A binder for this site on tRNA pseudouridine synthase C from Oceanospirillales has to satisfy two kinds of chemistry at once. The target's helices mix greasy methionines and aromatic rings with charged side chains, while the neighbouring loops offer prolines and exposed backbone. The problem is to cover the nonpolar surface without leaving the polar groups short of partners.

Target sequence: MNQHAELNQLLVKLEAEMRAWSLWSATPPSASALQSTQPFCIDTLSFWEWVQWLMLPRFKQMIELKQRLPQGSNITPMAEEVILNAKIKSDKLIDYFSALDQLLSKSH

The starting design, a 67-residue minibinder: SKEEKIKIIKKLIERYKNNPELRYVWYFLRPENAEEFEPDIFEEGAYRVPIKIVIEDLEELLKKLEQ

Predicted complex (target, then binder):
């Protein structure tokens, strides 16, 4: 399975798990919140808002346009801290972020 | 909340510092300090930022939040 196909499967699984845990929202953040230049937009967005409204759409666009995928990803530490702090008991979420980071690091 | 963000930021800094291998975080907007480190740009709107710079950005933000 090529890297784009693996990424697509991970994105589908991630969205499904976020929905199952009520981490998926129907309401987009404000335009100004989405324009943060901080890592993960951590000053203006929740981690889940960053995933849903910035990360997932950008990766989906890269797949759709057959663009080269980013190399060198370290999202899992952030995901772990957020999940631990919120006491989310899904061990699938951490596995999906770990697989994402591994996928985006293997090509290098 | 602000207090929870501060807690998460502190833990994230600790995690990144304890990983000595060179790593990146992707920003989806051009970092304000981009002239200082010249981020790697793969495609329009995706900026690869070295983990050292990410740590510095988080530390600066933490100072502002804690006053």
């Amino acid at each position: 399975m090529n890297q784009h196909a693996e990424l697509n499967q991970l994105l589908v699984k991630l969205e499904a798990e976020m929905r199952a845990w009520s981490l998926w929202s129907a309401t987009p953040p404000s335009a100004s919140a989405l324009q943060s230049t901080q890592p993960f937009c951590i000053d203006t967005l929740s981690f889940w808002e960053w995933v849903q409204w910035l990360m997932l759409p950008r990766f989906k666009q890269m797949i759709e346009l057959k663009q080269r995928l980013p190399q060198g990803s370290n999202i899992t530490p952030m995901a772990e801290e957020v999940i631990l702090n919120a006491k989310i008991k899904s061990d699938k979420l951490i596995d999906y972020f770990s697989a994402l980071d591994q996928l985006l690091s293997k090509s290098h | 909340s602000k207090e929870e963000k501060i807690k998460i930021i502190k833990k994230l800094i600790e995690r990144y510092k304890n990983n000595p291998e060179l790593r990146y975080v992707w920003y989806f907007l051009r970092p304000e300090n981009a002239e200082e480190f010249e981020p790697d740009i793969f495609e329009e709107g995706a900026y690869r930022v070295p983990i050292k710079i990410v740590i510095e950005d988080l530390e600066e933000l933490l100072k502002k939040l804690e006053q």

All structures and binding outcomes here come from computed models of the complex, not from measurements. Each variant is built on, and compared with, the best design so far, called the parent sequence.

## L29E

How does L29E alter the interaction with the target? It is predicted to leave it essentially unaltered. Binder position 29 lies in a loop, where leucine rests against target Q35. Glutamate keeps that contact, suggesting that it does not depend on a fully nonpolar side chain. The starting design remains the parent sequence.

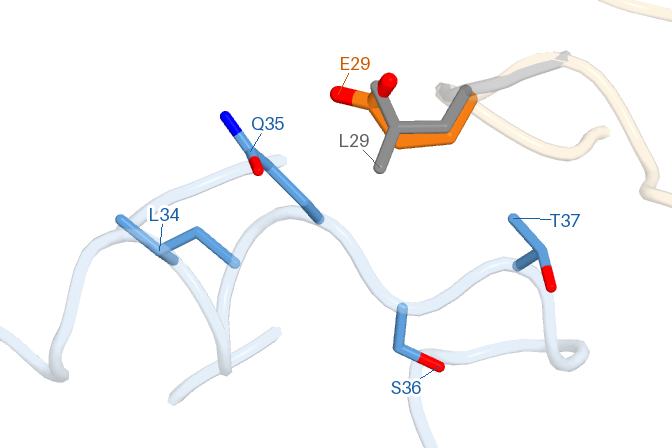
L29E beside target L34, Q35, S36 and T37, with the old side chain in gray, the new one in orange and target residues in blue. Throughout, dashed lines are the polar contacts of just the one model drawn; some don't hold up in repeat predictions, and the text doesn't count them.

## F42D

Is F42D an upgrade or a downgrade? Neither, according to the prediction. On the binder's second strand, F42 lies against target R68 and P70, whereas the small, charged aspartate only grazes L69 and P70. Binder E43 also loses target Q67, but binder E4 gains a hydrogen bond to target N85 and binder E44 meets target M62. These gains may offset the losses.

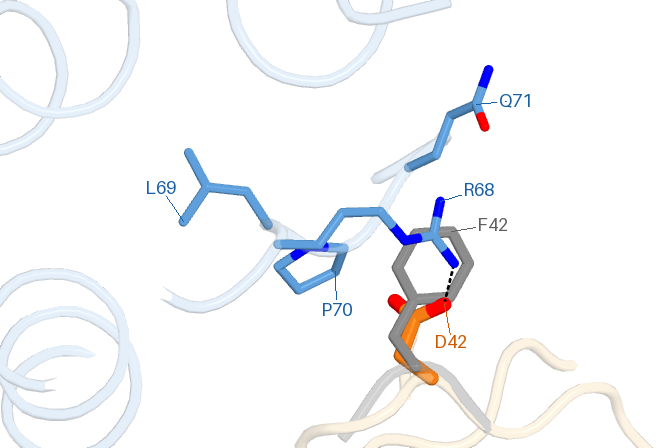
F42D with target R68, L69, P70 and Q71.

## E44D

What does E44D do to binding? Modelled binding stays about the same. The backbone of binder loop residue E44 hydrogen-bonds to target R58. Aspartate keeps the charge on a shorter side chain but makes only faint contact with R58, so that bond appears dispensable here.

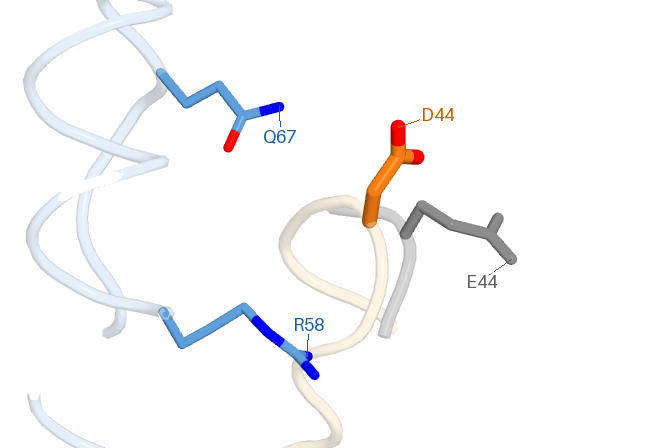
E44D with target R58 and Q67.

## E43Q

Does E43Q bind better or worse than the parent sequence? The two are predicted to be about equal. On the binder's second strand, neutral glutamine retains glutamate's contact with target Q67 and adds a hydrogen bond to the backbone of target R68. Meanwhile, binder Y16 loses its bond to the backbone of target N74, which may cancel any benefit.

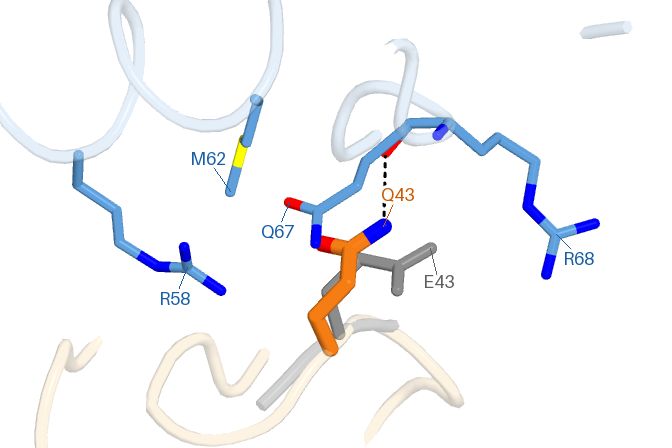
E43Q with target R58, M62, Q67 and R68.

## I8Y

How does I8Y change the interaction? The predicted interaction is diminished. From the binder's first helix, I8 nestles against target M78 and V82, a nonpolar patch well matched to a branched hydrocarbon. Tyrosine gives up both contacts and instead touches and hydrogen-bonds to target N85. The ring probably fits the patch poorly, and a polar bond seems inadequate compensation. The edit is dropped.

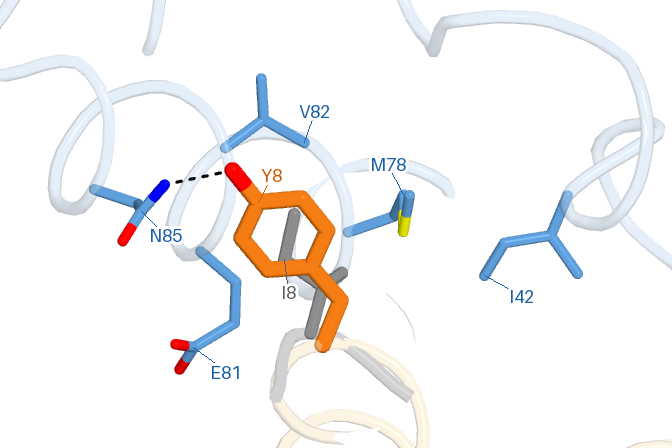
I8Y with target I42, M78, E81, V82 and N85.

## L29N

For binding, is L29N an upgrade or a downgrade? A predicted upgrade. Asparagine preserves the binder loop's contact with target Q35 and adds hydrogen bonds to the backbone of target L34 and S36. Its amide can donate hydrogen bonds, which the side chains of leucine and charged glutamate cannot, and this may be what sets it apart.

Elsewhere, target R58 gains a bond to the backbone of binder F28 and loses one to that of E44, while binder Y16 loses its bond to target N74. L29N is carried forward into the parent sequence.

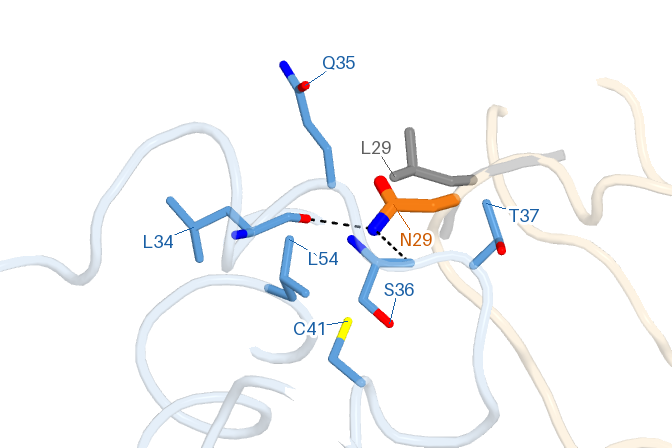
L29N with target L34, Q35, S36, T37, C41 and L54.

## L22Y

What effect does L22Y have on binding? It leaves computed binding largely unchanged. Binder loop residue L22 touches target N74, and the larger tyrosine extends to P77 too. Binder Y16 and W26 gain hydrogen bonds to the target backbone, but the backbones of binder F28 and G45 lose theirs to target R58. The wider reach brings no clear net gain.

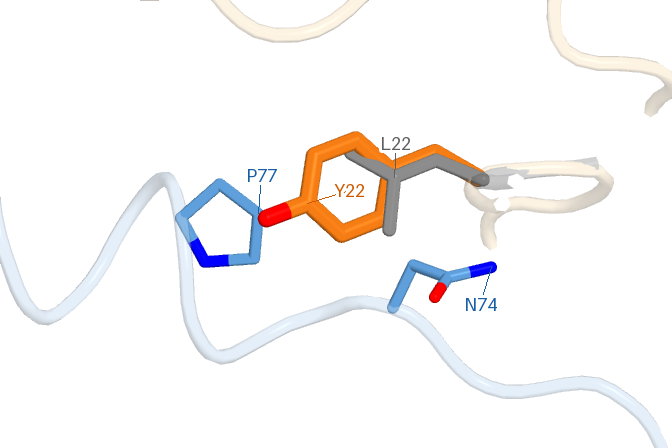
L22Y with target N74 and P77.

## L22A

Is binding better or worse with L22A? Neither, as the models put it about level with the parent sequence. Alanine scarcely reaches target N74, while binder Y16 and W26 again gain hydrogen bonds to the target backbone. With both a larger and a smaller residue tolerated, size seems to matter little at binder position 22.

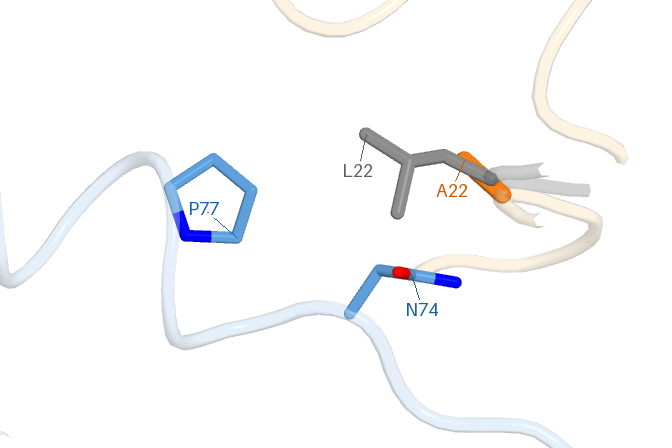
L22A with target N74 and P77.

## F28E

How does F28E affect the interaction? In the prediction, it is about as strong as before. Binder loop residue F28 sits among target W50, M55, R58 and F59, a largely nonpolar setting. Glutamate touches just W50 and L54 and loses the backbone hydrogen bond to R58.

A charge here would ordinarily look costly. New contacts from binder Y27 to target T37 and Q38 may help, but the contacts do not fully explain the tolerance.

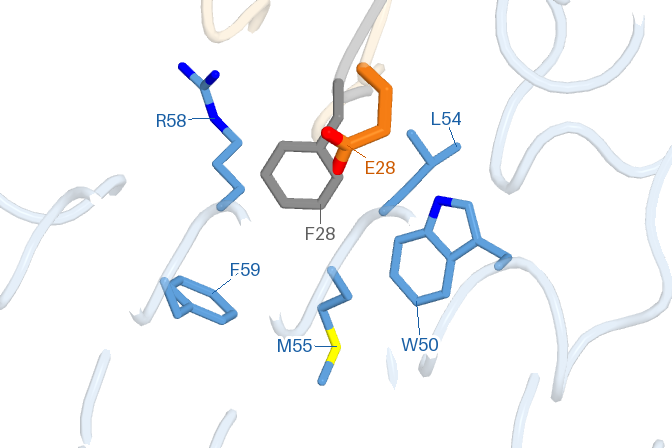
F28E with target W50, L54, M55, R58 and F59.

## R30L

Is R30L a step up or down? It is computed to be a sideways move. At this binder loop position, arginine and leucine alike only brush target T37. Exchanging a charge for a hydrocarbon probably achieves little when there is so little target surface to cover.

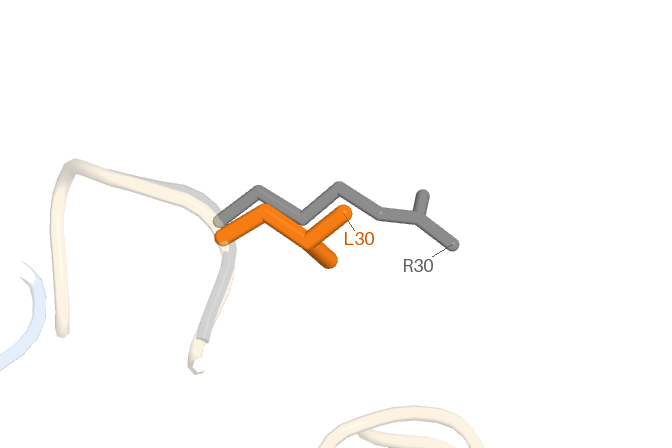
R30L, with no target residue close enough to be drawn.

## E32L

What does E32L do to binding? Predicted binding hardly moves. Binder loop residue E32 leans on target T37, and leucine all but loses that contact. Other contacts shift in both directions, with binder R15 meeting target E80 and binder R48 losing its hydrogen bond to target Q71. Simply removing the negative charge offers no apparent advantage.

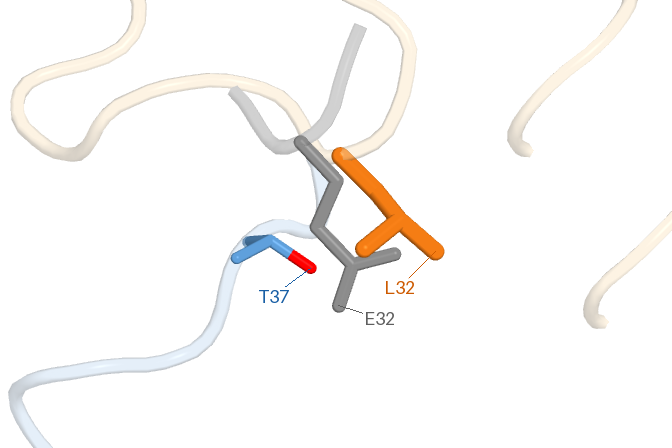
E32L with target T37.

## R48Y

Does R48Y bind better or worse than the parent sequence? Binding is expected to be about equal. On the binder's third strand, R48 hydrogen-bonds to the backbone of target Q71. Tyrosine also makes such a bond and lays its ring against P70 and Q71. Losses elsewhere, including the contact between binder L12 and target F40, may balance the added packing.

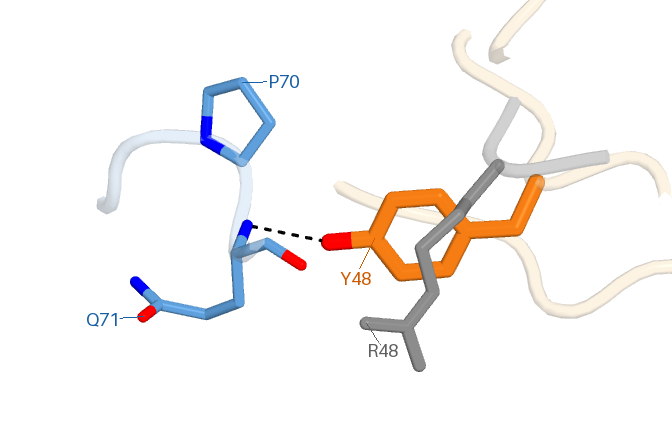
R48Y with target P70 and Q71.

## E32K

How does E32K alter the interaction? The modelled interaction is enhanced, though the contacts do not show why. Lysine only skims target T37, which glutamate rested against, and target R58 now bonds to the binder backbone at E44 in place of F28 and G45.

Since neutral leucine made little difference at this loop position, the positive charge may help through longer-range electrostatics. The parent sequence becomes L29N/E32K.

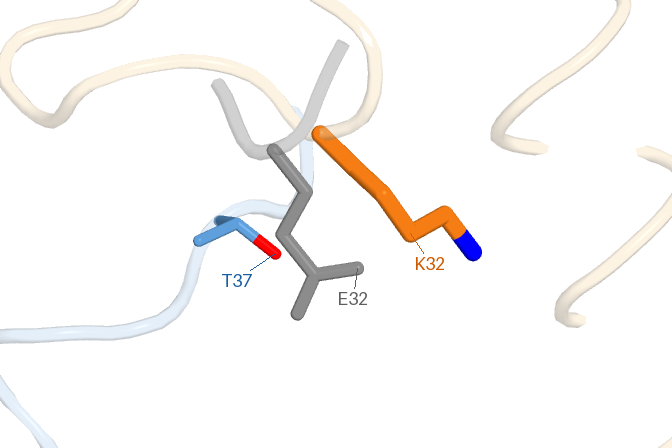
E32K with target T37.

## L22Y on L29N/E32K

Is L22Y an upgrade or a downgrade in this background? Neither, by prediction. Binder L22 now touches both target N74 and P77, and tyrosine covers the same residues. Binder Y16 regains its hydrogen bond to the backbone of target N74 without evident benefit, so leucine stays.

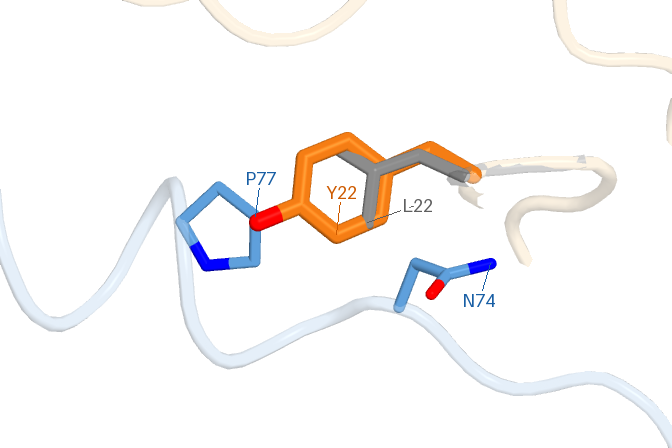
L22Y alongside target N74 and P77.

## W26L

What does W26L do to binding? It enhances predicted binding. On the binder's first strand, tryptophan lies against target P70, Q71 and S73. Leucine keeps P70 and S73, trades Q71 for nonpolar F59, and forms a backbone-to-backbone hydrogen bond with S73. The smaller side chain plausibly lets the strand settle closer to the target.

Nearby, binder F28 regains its backbone bond to target R58, and binder N29 shifts from target L34 and Q35 toward S36 and the backbone of Q38. The parent sequence becomes W26L/L29N/E32K.

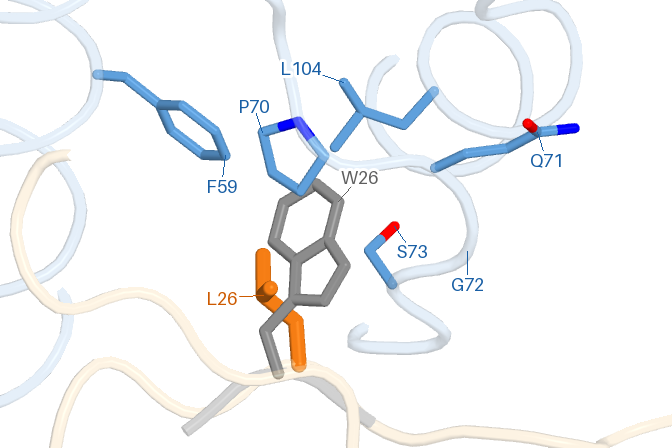
W26L with target F59, P70, Q71, G72, S73 and L104.

## F42D on W26L/L29N/E32K

Does F42D leave this parent sequence binding better or worse? Worse, the models predict. Binder F42 covers target P70, while aspartate makes only glancing contact with M62, R68 and P70. Binder N29 also slips back toward target L34 and Q35, losing its bond to Q38.

The same edit was neutral in the starting design, so the value of the ring seems to depend on the surrounding interface. F42 is retained.

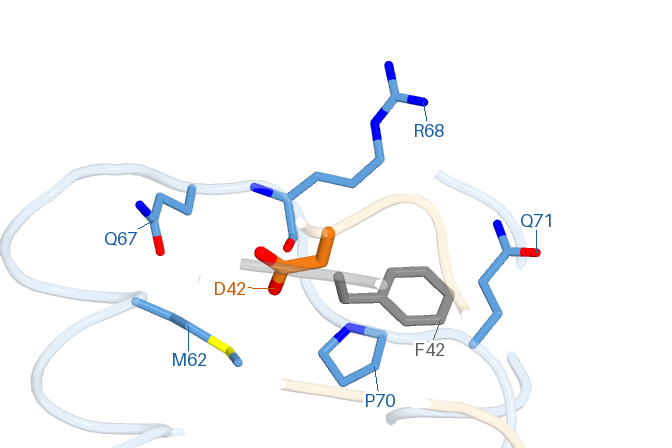
F42D with target M62, Q67, R68, P70 and Q71.

## F28W

How does F28W change the interaction? Its computed strength is essentially unaltered. Tryptophan keeps the binder loop's contacts with target W50, M55, R58 and F59 and extends to M62. However, binder L26 loses its backbone bond with target S73. There appears to be room for a larger ring but no net reward, and the edit is not kept.

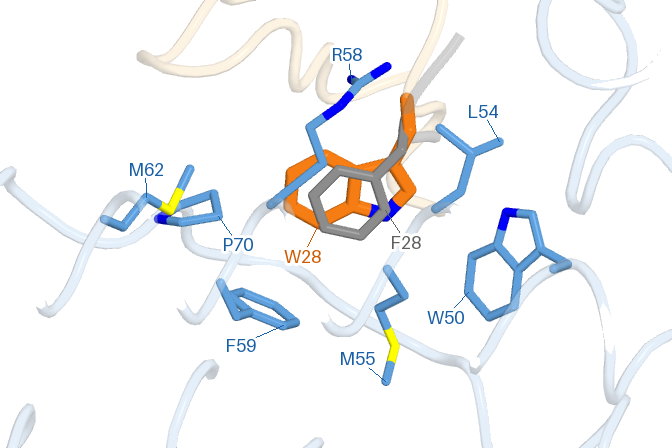
F28W with target W50, M55, R58, F59 and M62.

## F42H

Is F42H an upgrade or a downgrade? A predicted downgrade. Histidine leaves target P70 and only just reaches Q67. Binder K7 loses its hydrogen bond to target N85 and binder E43 its contact with target Q67, although binder N29 gains a bond to target W50. A smaller, more polar ring is probably a poor substitute for phenylalanine against proline, and the parent sequence stands.

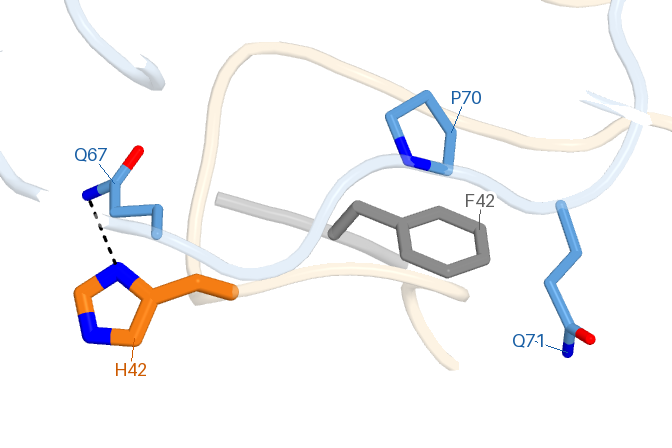
F42H with target Q67, P70 and Q71.

## What this target wants

The best design overall is W26L/L29N/E32K. It is predicted to bind far better than the starting design, and its interface is modelled with confidence.

Final sequence: SKEEKIKIIKKLIERYKNNPELRYVLYFNRPKNAEEFEPDIFEEGAYRVPIKIVIEDLEELLKKLEQ

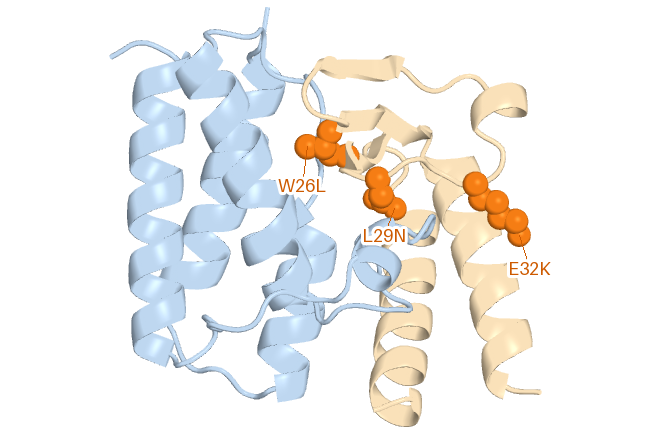
The final complex, with the target in pale blue, the binder in pale orange and the side chains that differ from the start as orange spheres.

The predictions favor nonpolar side chains sized to fit their patches. On the binder, that means isoleucine at position 8 against target M78 and V82, leucine at 26 against target F59 and P70, and phenylalanine at 42 over target P70. They also favor asparagine at binder position 29, where it can hydrogen-bond to the target backbone around S36, and lysine at 32, for less certain reasons.

Several binder residues that were never varied also carry the modelled interface. L12 covers target P77 and M78, R15 forms salt bridges with target E80 and E81, and Y27, V54 and L58 gather around target P39. Binder F28 makes broad contact but tolerates both glutamate and tryptophan, and the edits tried at binder positions 22, 30, 43, 44 and 48 change little.

The models argue against tyrosine at binder position 8 and, with the favored edits in place, against aspartate or histidine at 42. In each case, a more polar side chain gives up a well-matched nonpolar contact.